An antibody Fv against the RecO N-terminal domain

A tryptophan in a loop is the most distinctive residue of this site on the DNA replication/recombination mediator RecO N-terminal domain-containing protein from Nitrospinaceae. Around it lie charged side chains and short stretches of strand. All structures and outcomes here come from prediction, and none has been confirmed by experiment.

Target sequence: MALYKTRAIVLKSINLSESDRLVTFLTENSGKIKCVAKGARKVKNQFWGSLEPMSQVNLIYFGKENQNLYRLNQADIIDSSQLSAKILKKFIKEYIFWS

Starting Fv: VH: QVQLTESGPGLVAPSQSLSITCTVSGFSLSMRYVHWVRQPPGKGLEWLVVIDGADDRAYNSALKSRLSISKDNSKSQVFLKMNSLQTDDTAMYYCARSYVMDYWGQGTTLTVSS VL: DIELTQSPATLSVTPGDSVSLSCRASQSVDNKLHWYQQKSHESPRLLIKYATMLQSGIPSRFSGSGSGTDFTLSINSVETEDFGMYFCQQTDSNDDTFGGGTKLEIK

Structure prediction before any mutation:
Amino acid sequence: MALYKTRAIVLKSINLSESDRLVTFLTENSGKIKCVAKGARKVKNQFWGSLEPMSQVNLIYFGKENQNLYRLNQADIIDSSQLSAKILKKFIKEYIFWS
Amino acid sequence: QVQLTESGPGLVAPSQSLSITCTVSGFSLSMRYVHWVRQPPGKGLEWLVVIDGADDRAYNSALKSRLSISKDNSKSQVFLKMNSLQTDDTAMYYCARSYVMDYWGQGTTLTVSS
Amino acid sequence: DIELTQSPATLSVTPGDSVSLSCRASQSVDNKLHWYQQKSHESPRLLIKYATMLQSGIPSRFSGSGSGTDFTLSINSVETEDFGMYFCQQTDSNDDTFGGGTKLEIK
Repeated sequence: MALYKTRAIVLKSINLSESDRLVTFLTENSGKIKCVAKGARKVKNQFWGSLEPMSQVNLIYFGKENQNLYRLNQADIIDSSQLSAKILKKFIKEYIFWS
Repeated sequence: QVQLTESGPGLVAPSQSLSITCTVSGFSLSMRYVHWVRQPPGKGLEWLVVIDGADDRAYNSALKSRLSISKDNSKSQVFLKMNSLQTDDTAMYYCARSYVMDYWGQGTTLTVSS
Repeated sequence: DIELTQSPATLSVTPGDSVSLSCRASQSVDNKLHWYQQKSHESPRLLIKYATMLQSGIPSRFSGSGSGTDFTLSINSVETEDFGMYFCQQTDSNDDTFGGGTKLEIK
């Protein structure tokens, strides 16, 4: 198990259970990843507001390299100026597709 | 373009219930938070309630017993109900999109009077 | 819950002046403090999110600063379109709250 840190954009957030969400991120360095956000269905939880689709975040997550599903540790809102042009171009393509 | 439009009854007698609708376009309700916020005449803003894309809800704790929120994703509509109206519930009622309210409707006026 | 105190209540200025509006929270809200403008007969408009982040489409003469309990909205070289009401909002607690507002008016 390792801790990973990256900048990312939230693509999708869906219910996983009564209390948890499954969140898909577009990361700067690792493509798309999926995380379990434990307790993220409780309003005003530690991730409240940062997991809305299109949110730009500093992401911290746990798992093994190339795991199908990670555990979300932290997602903090950042300014879009902190993201690389490459991830922004990828996001625009994904955003148009999801709109 | 993102648009939100509120519609409601305008005038309601005390002790009755408010039902107002926010109709949205330019985004999916399954992807975005929607809030209700009110503003009494000449006064500031009061947050009422939010529903997120996954149907999780939070309420102003002082008003929670009187509020309910629901939505119909296929109709792009969010519904607010408020029970036991009093004259101090007279206000402009707004819906607004996203966790930080980046788009607002034009508002609908509610007057609570005998 | 968390009270936001905005000062001054009214600020009278001449176009071209630079101004600062204050919002103080009764307890720390970290960076979850947002600024809105409301002109007469209009809905609020988001200016600054998360204390410092300029919303897309907002002129760069607007800026925000602060964290914790003390926050400032600054307008460099006020323009005639900037007159109106300014509200702060916190989203850290279970109950979102707004400040009472500052009126920016022409001197």

HC and LC mark the binder's heavy and light chains, each numbered sequentially rather than by an antibody scheme. The tryptophan is target W48. Each mutant is built on and compared with the working design, the best so far, which at first is the starting Fv.

The first mutant combines HC Y99S in CDR-H3 with LC Y50K in CDR-L2. HC Y99 lies against target W48 and G49 and makes a backbone hydrogen bond to E52, while LC Y50 rests on target I77. The pair is predicted to bind worse, and the model cannot place it with confidence. Two rings go at once, so neither loss can be singled out.

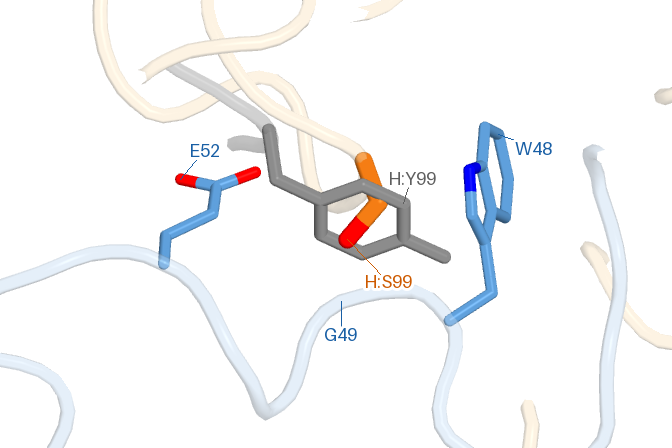
HC Y99S near target W48, G49 and E52, with the old side chain gray, the new one orange and target residues blue. Dashes in these pictures mark polar contacts in a single prediction; the description keeps to bonds found in a majority of the models.

HC Y33S and HC D52E follow. Y33, in CDR-H1, contacts target W48 and E52, with a backbone hydrogen bond to the latter; D52, in CDR-H2, forms a salt bridge with target R21. This mutant comes out behind in the prediction and has no reliable pose. Serine may give up useful packing, or the longer acid may overshoot the arginine.

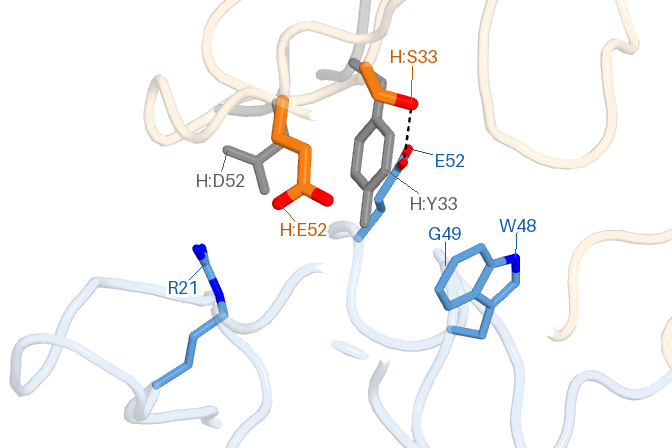
HC Y33S and D52E with target R21, W48, G49 and E52.

HC R32S shortens a CDR-H1 arginine that leans on target E52. The modelled interaction gets weaker, and the placement becomes uncertain. A long, positive side chain plausibly suits the neighborhood of that glutamate.

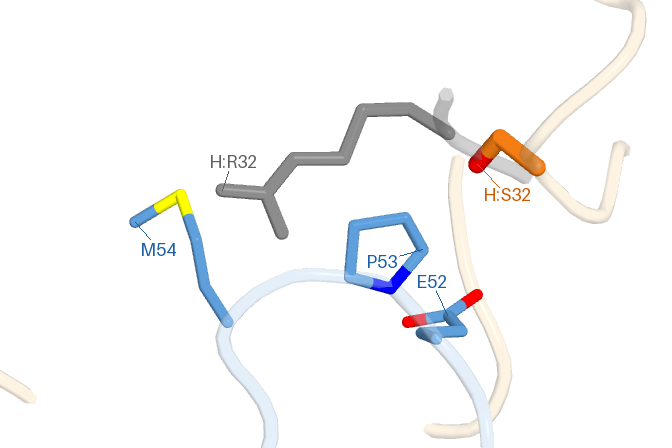
HC R32S beside target E52, P53 and M54.

HC S98E alters a CDR-H3 serine that only grazes target E52. By the model, the mutant is less likely to bind. No trustworthy complex emerges, though crowding or repulsion between the two acids would be a reasonable explanation.

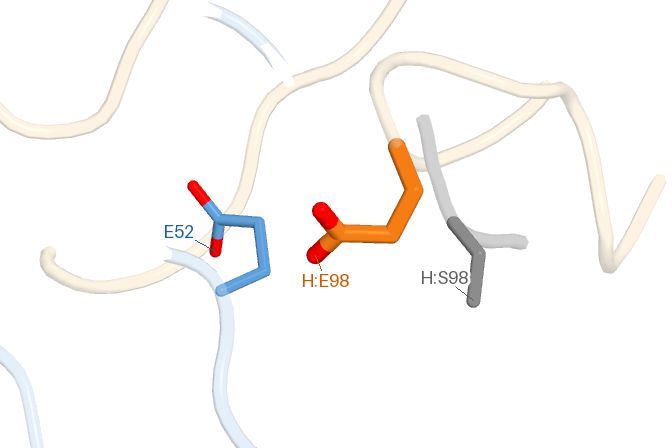
HC S98E and target E52.

HC D56F is paired with HC S98G. D56, in CDR-H2, forms salt bridges with target R21 and R41 and also lies against R41; S98 has just its light touch on E52. The result is inferior by the score, with no dependable pose. A bulky nonpolar ring may sit badly between the arginines, or glycine may loosen CDR-H3.

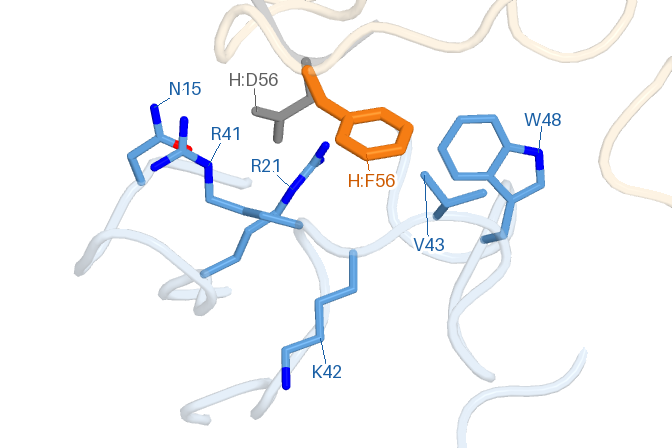
HC D56F among target N15, R21, R41, K42, V43 and W48.

LC M53T replaces a CDR-L2 methionine that stretches across target I77, I78 and D79. Predicted binding is worse, and the model does not settle on an arrangement. Short, branched threonine probably cannot cover the same surface.

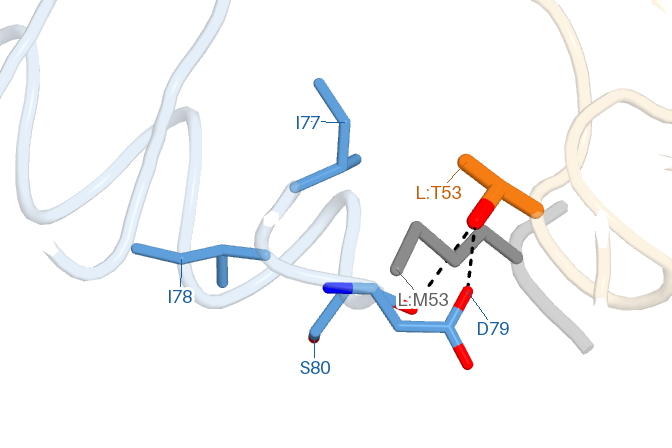
LC M53T with target I77, I78, D79 and S80.

HC S98T and LC S93G change two serines at the margin, the first brushing target E52 and the second, in CDR-L3, brushing target K44. The mutant falls behind in the prediction and cannot be positioned reliably. Such faint contacts do not explain the loss.

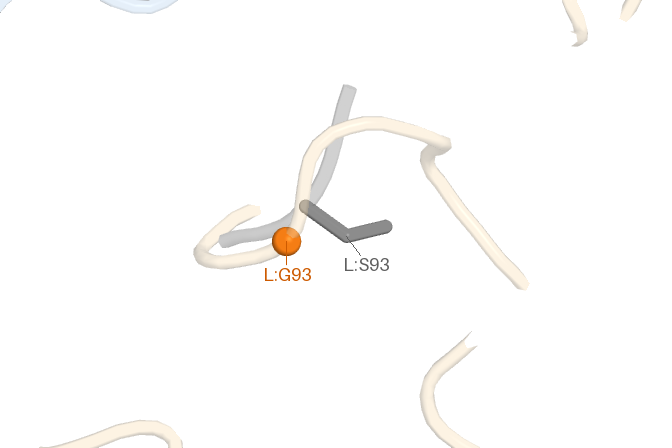
LC S93G, with no target residue near enough to be drawn.

HC M31V acts on a CDR-H1 methionine resting on target P53. The model rates it less likely to bind and offers no firm pose. Valine keeps the nonpolar character but may lack the reach.

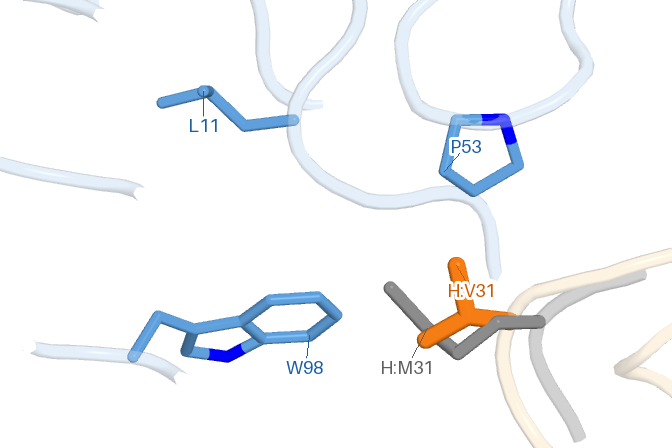
HC M31V near target L11, P53 and W98.

HC Y33T, on its own, removes the ring that meets target W48 and E52. The modelled interaction weakens, leaving the binding geometry in doubt. Threonine could in principle keep the backbone hydrogen bond, so the missing tyrosine side chain is the likelier cause.

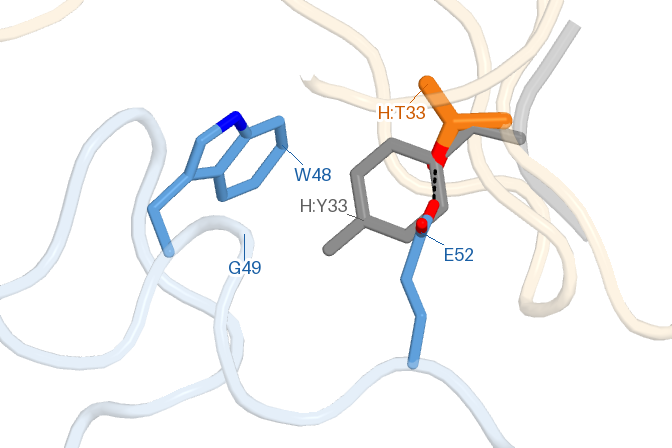
HC Y33T with target W48, G49 and E52.

HC Y33H and HC Y99M exchange both tyrosines that lie against target W48 and hydrogen-bond to E52 through the backbone. This mutant is predicted to bind worse and yields no convincing complex. The blame cannot be divided, although all three mutants lacking HC Y33 rank below the starting Fv, which remains the working design.

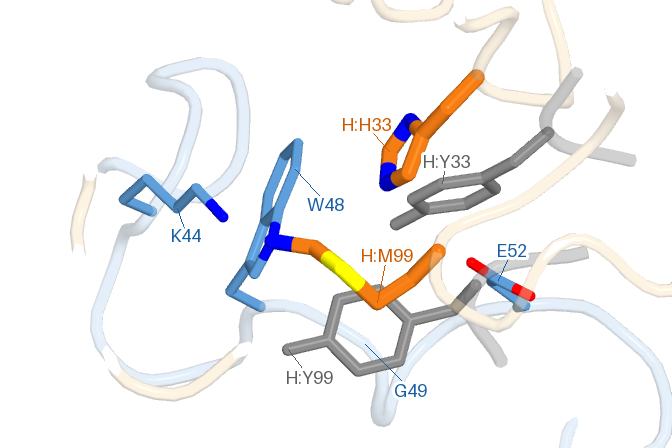
HC Y99M and Y33H with target K44, W48, G49 and E52.

HC A54L is combined with HC Y99S. A54, in CDR-H2, has only a backbone hydrogen bond to target N15, and Y99 has its contacts with target W48, G49 and E52. The mutant comes out far ahead in the prediction, and both mutations enter the working design. L54 now spreads over target S13, I14, N15 and R21, while S99 touches only W48. The added packing on the strands is a plausible source of the gain, but neither mutation is tested alone.

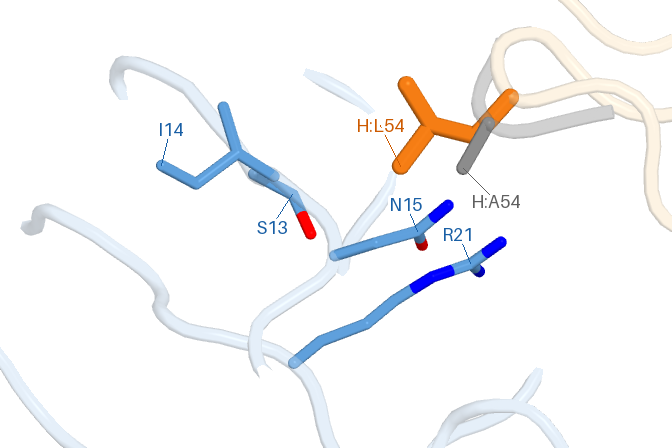
HC A54L against target S13, I14, N15 and R21.

HC L54F puts a ring in place of the leucine covering target S13, I14, N15 and R21. The modelled interaction gets far weaker, and confidence in the pose is lost. The patch seems to accommodate a branched aliphatic side chain but not a larger, rigid aromatic one, so leucine stays.

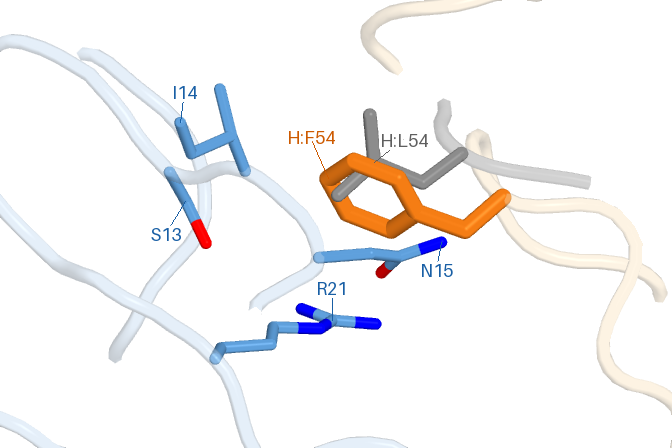
HC L54F at target S13, I14, N15 and R21.

HC S99F enlarges the serine whose only partner is target W48. It is predicted to bind better and is carried forward. F99 lies on W48 and G49 and recovers the backbone hydrogen bond to E52, as the original tyrosine did, suggesting that a ring fills this space well without needing a hydroxyl. Elsewhere, HC A58 gains contact with target W48 and LC M53 with D79, while HC R32 loses its packing on E52 and HC Y33 on W48.

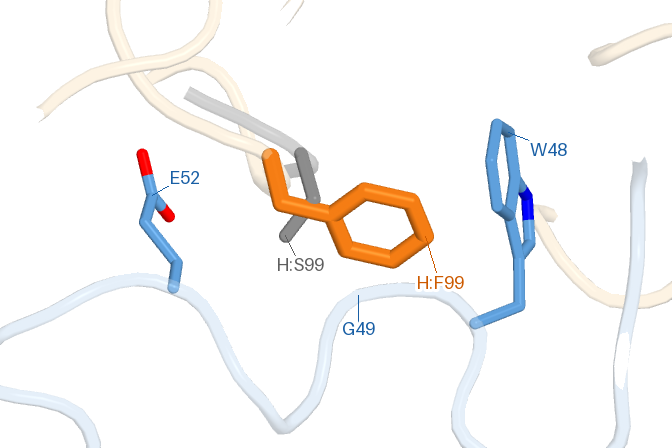
HC S99F with target W48, G49 and E52.

HC D56S removes the charge that bridges target R21 and R41. The prediction is about level, and the working design keeps aspartate. Serine hydrogen-bonds to R21 and the R41 backbone, while HC Y33 regains W48 and bonds to the backbone of target G49. These contacts may offset the lost salt bridges, so a small polar residue appears sufficient here.

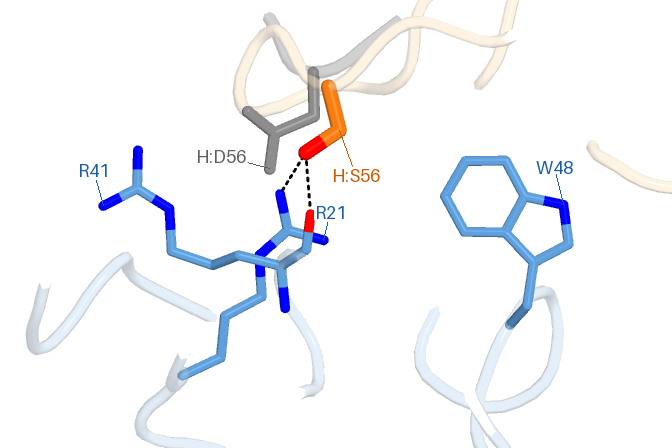
HC D56S with target R21, R41 and W48.

LC N94P and LC D96I both fall in CDR-L3. N94 lies against target K44; D96, salt-bridged to K44 in the starting Fv, has no stable partner in the working design. The pair is superior by the score and is adopted. P94 contacts target V43 and K44, I96 meets W48, and LC T91 and S93 gain backbone hydrogen bonds to W48. A nonpolar side chain probably suits the tryptophan better than an unpaired acid, and proline may shape the loop, but their shares are unknown.

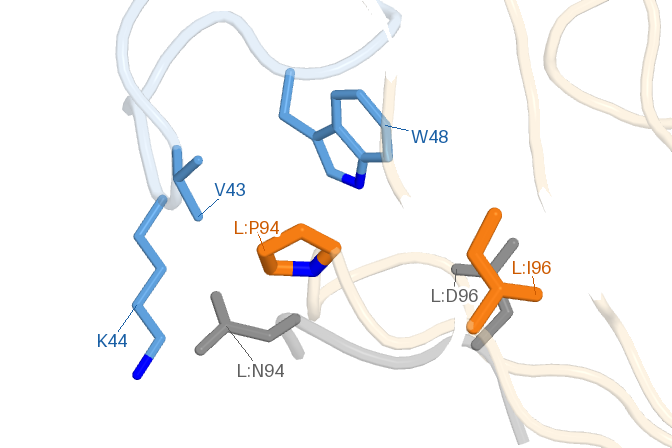
LC N94P and D96I with target V43, K44 and W48.

LC P94R replaces the proline resting on target V43 and K44. Predicted binding is essentially unchanged, and proline is retained. Arginine keeps V43 and trades K44 for W48, which suggests that proline's rigidity is not essential.

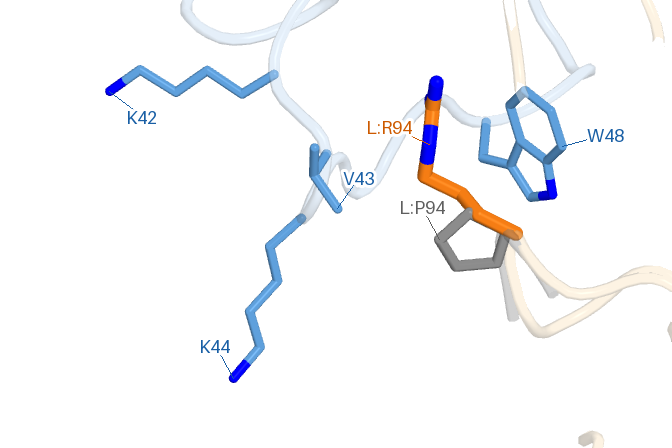
LC P94R near target K42, V43, K44 and W48.

The best design overall carries HC A54L, HC Y99F, LC N94P and LC D96I. It is predicted to bind far better than the starting Fv, with a confidently modelled interface.

Final Fv: VH: QVQLTESGPGLVAPSQSLSITCTVSGFSLSMRYVHWVRQPPGKGLEWLVVIDGLDDRAYNSALKSRLSISKDNSKSQVFLKMNSLQTDDTAMYYCARSFVMDYWGQGTTLTVSS VL: DIELTQSPATLSVTPGDSVSLSCRASQSVDNKLHWYQQKSHESPRLLIKYATMLQSGIPSRFSGSGSGTDFTLSINSVETEDFGMYFCQQTDSPDITFGGGTKLEIK

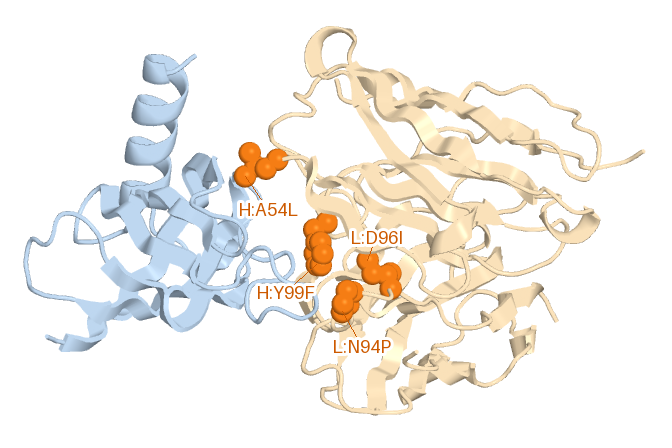
The whole final complex, with the target pale blue, the binder pale orange and side chains that differ from the start as orange spheres.

The predictions favor a binder that surrounds target W48, with a ring at HC 99 and a CDR-L3 offering I96 and backbone hydrogen bonds from T91 and S93. They favor leucine at HC 54 over the target strands at S13 to N15 and R21, and tyrosine at HC 33 beside target E52. Methionines at HC 31 and LC 53 cover target P53 and I77 to D79. HC D52 with target R21 and LC Y50 with target I77 persist, though neither is tested alone. There is latitude at HC 56, for aspartate or serine, and at LC 94, for proline or arginine.

The model disfavors phenylalanine at HC 54 most strongly. On the starting Fv it also disfavors glutamate at HC 98 and the shorter side chains tried at HC 31, 32 and 33 and LC 53; those mutants lack reliable poses, so the reasons remain tentative.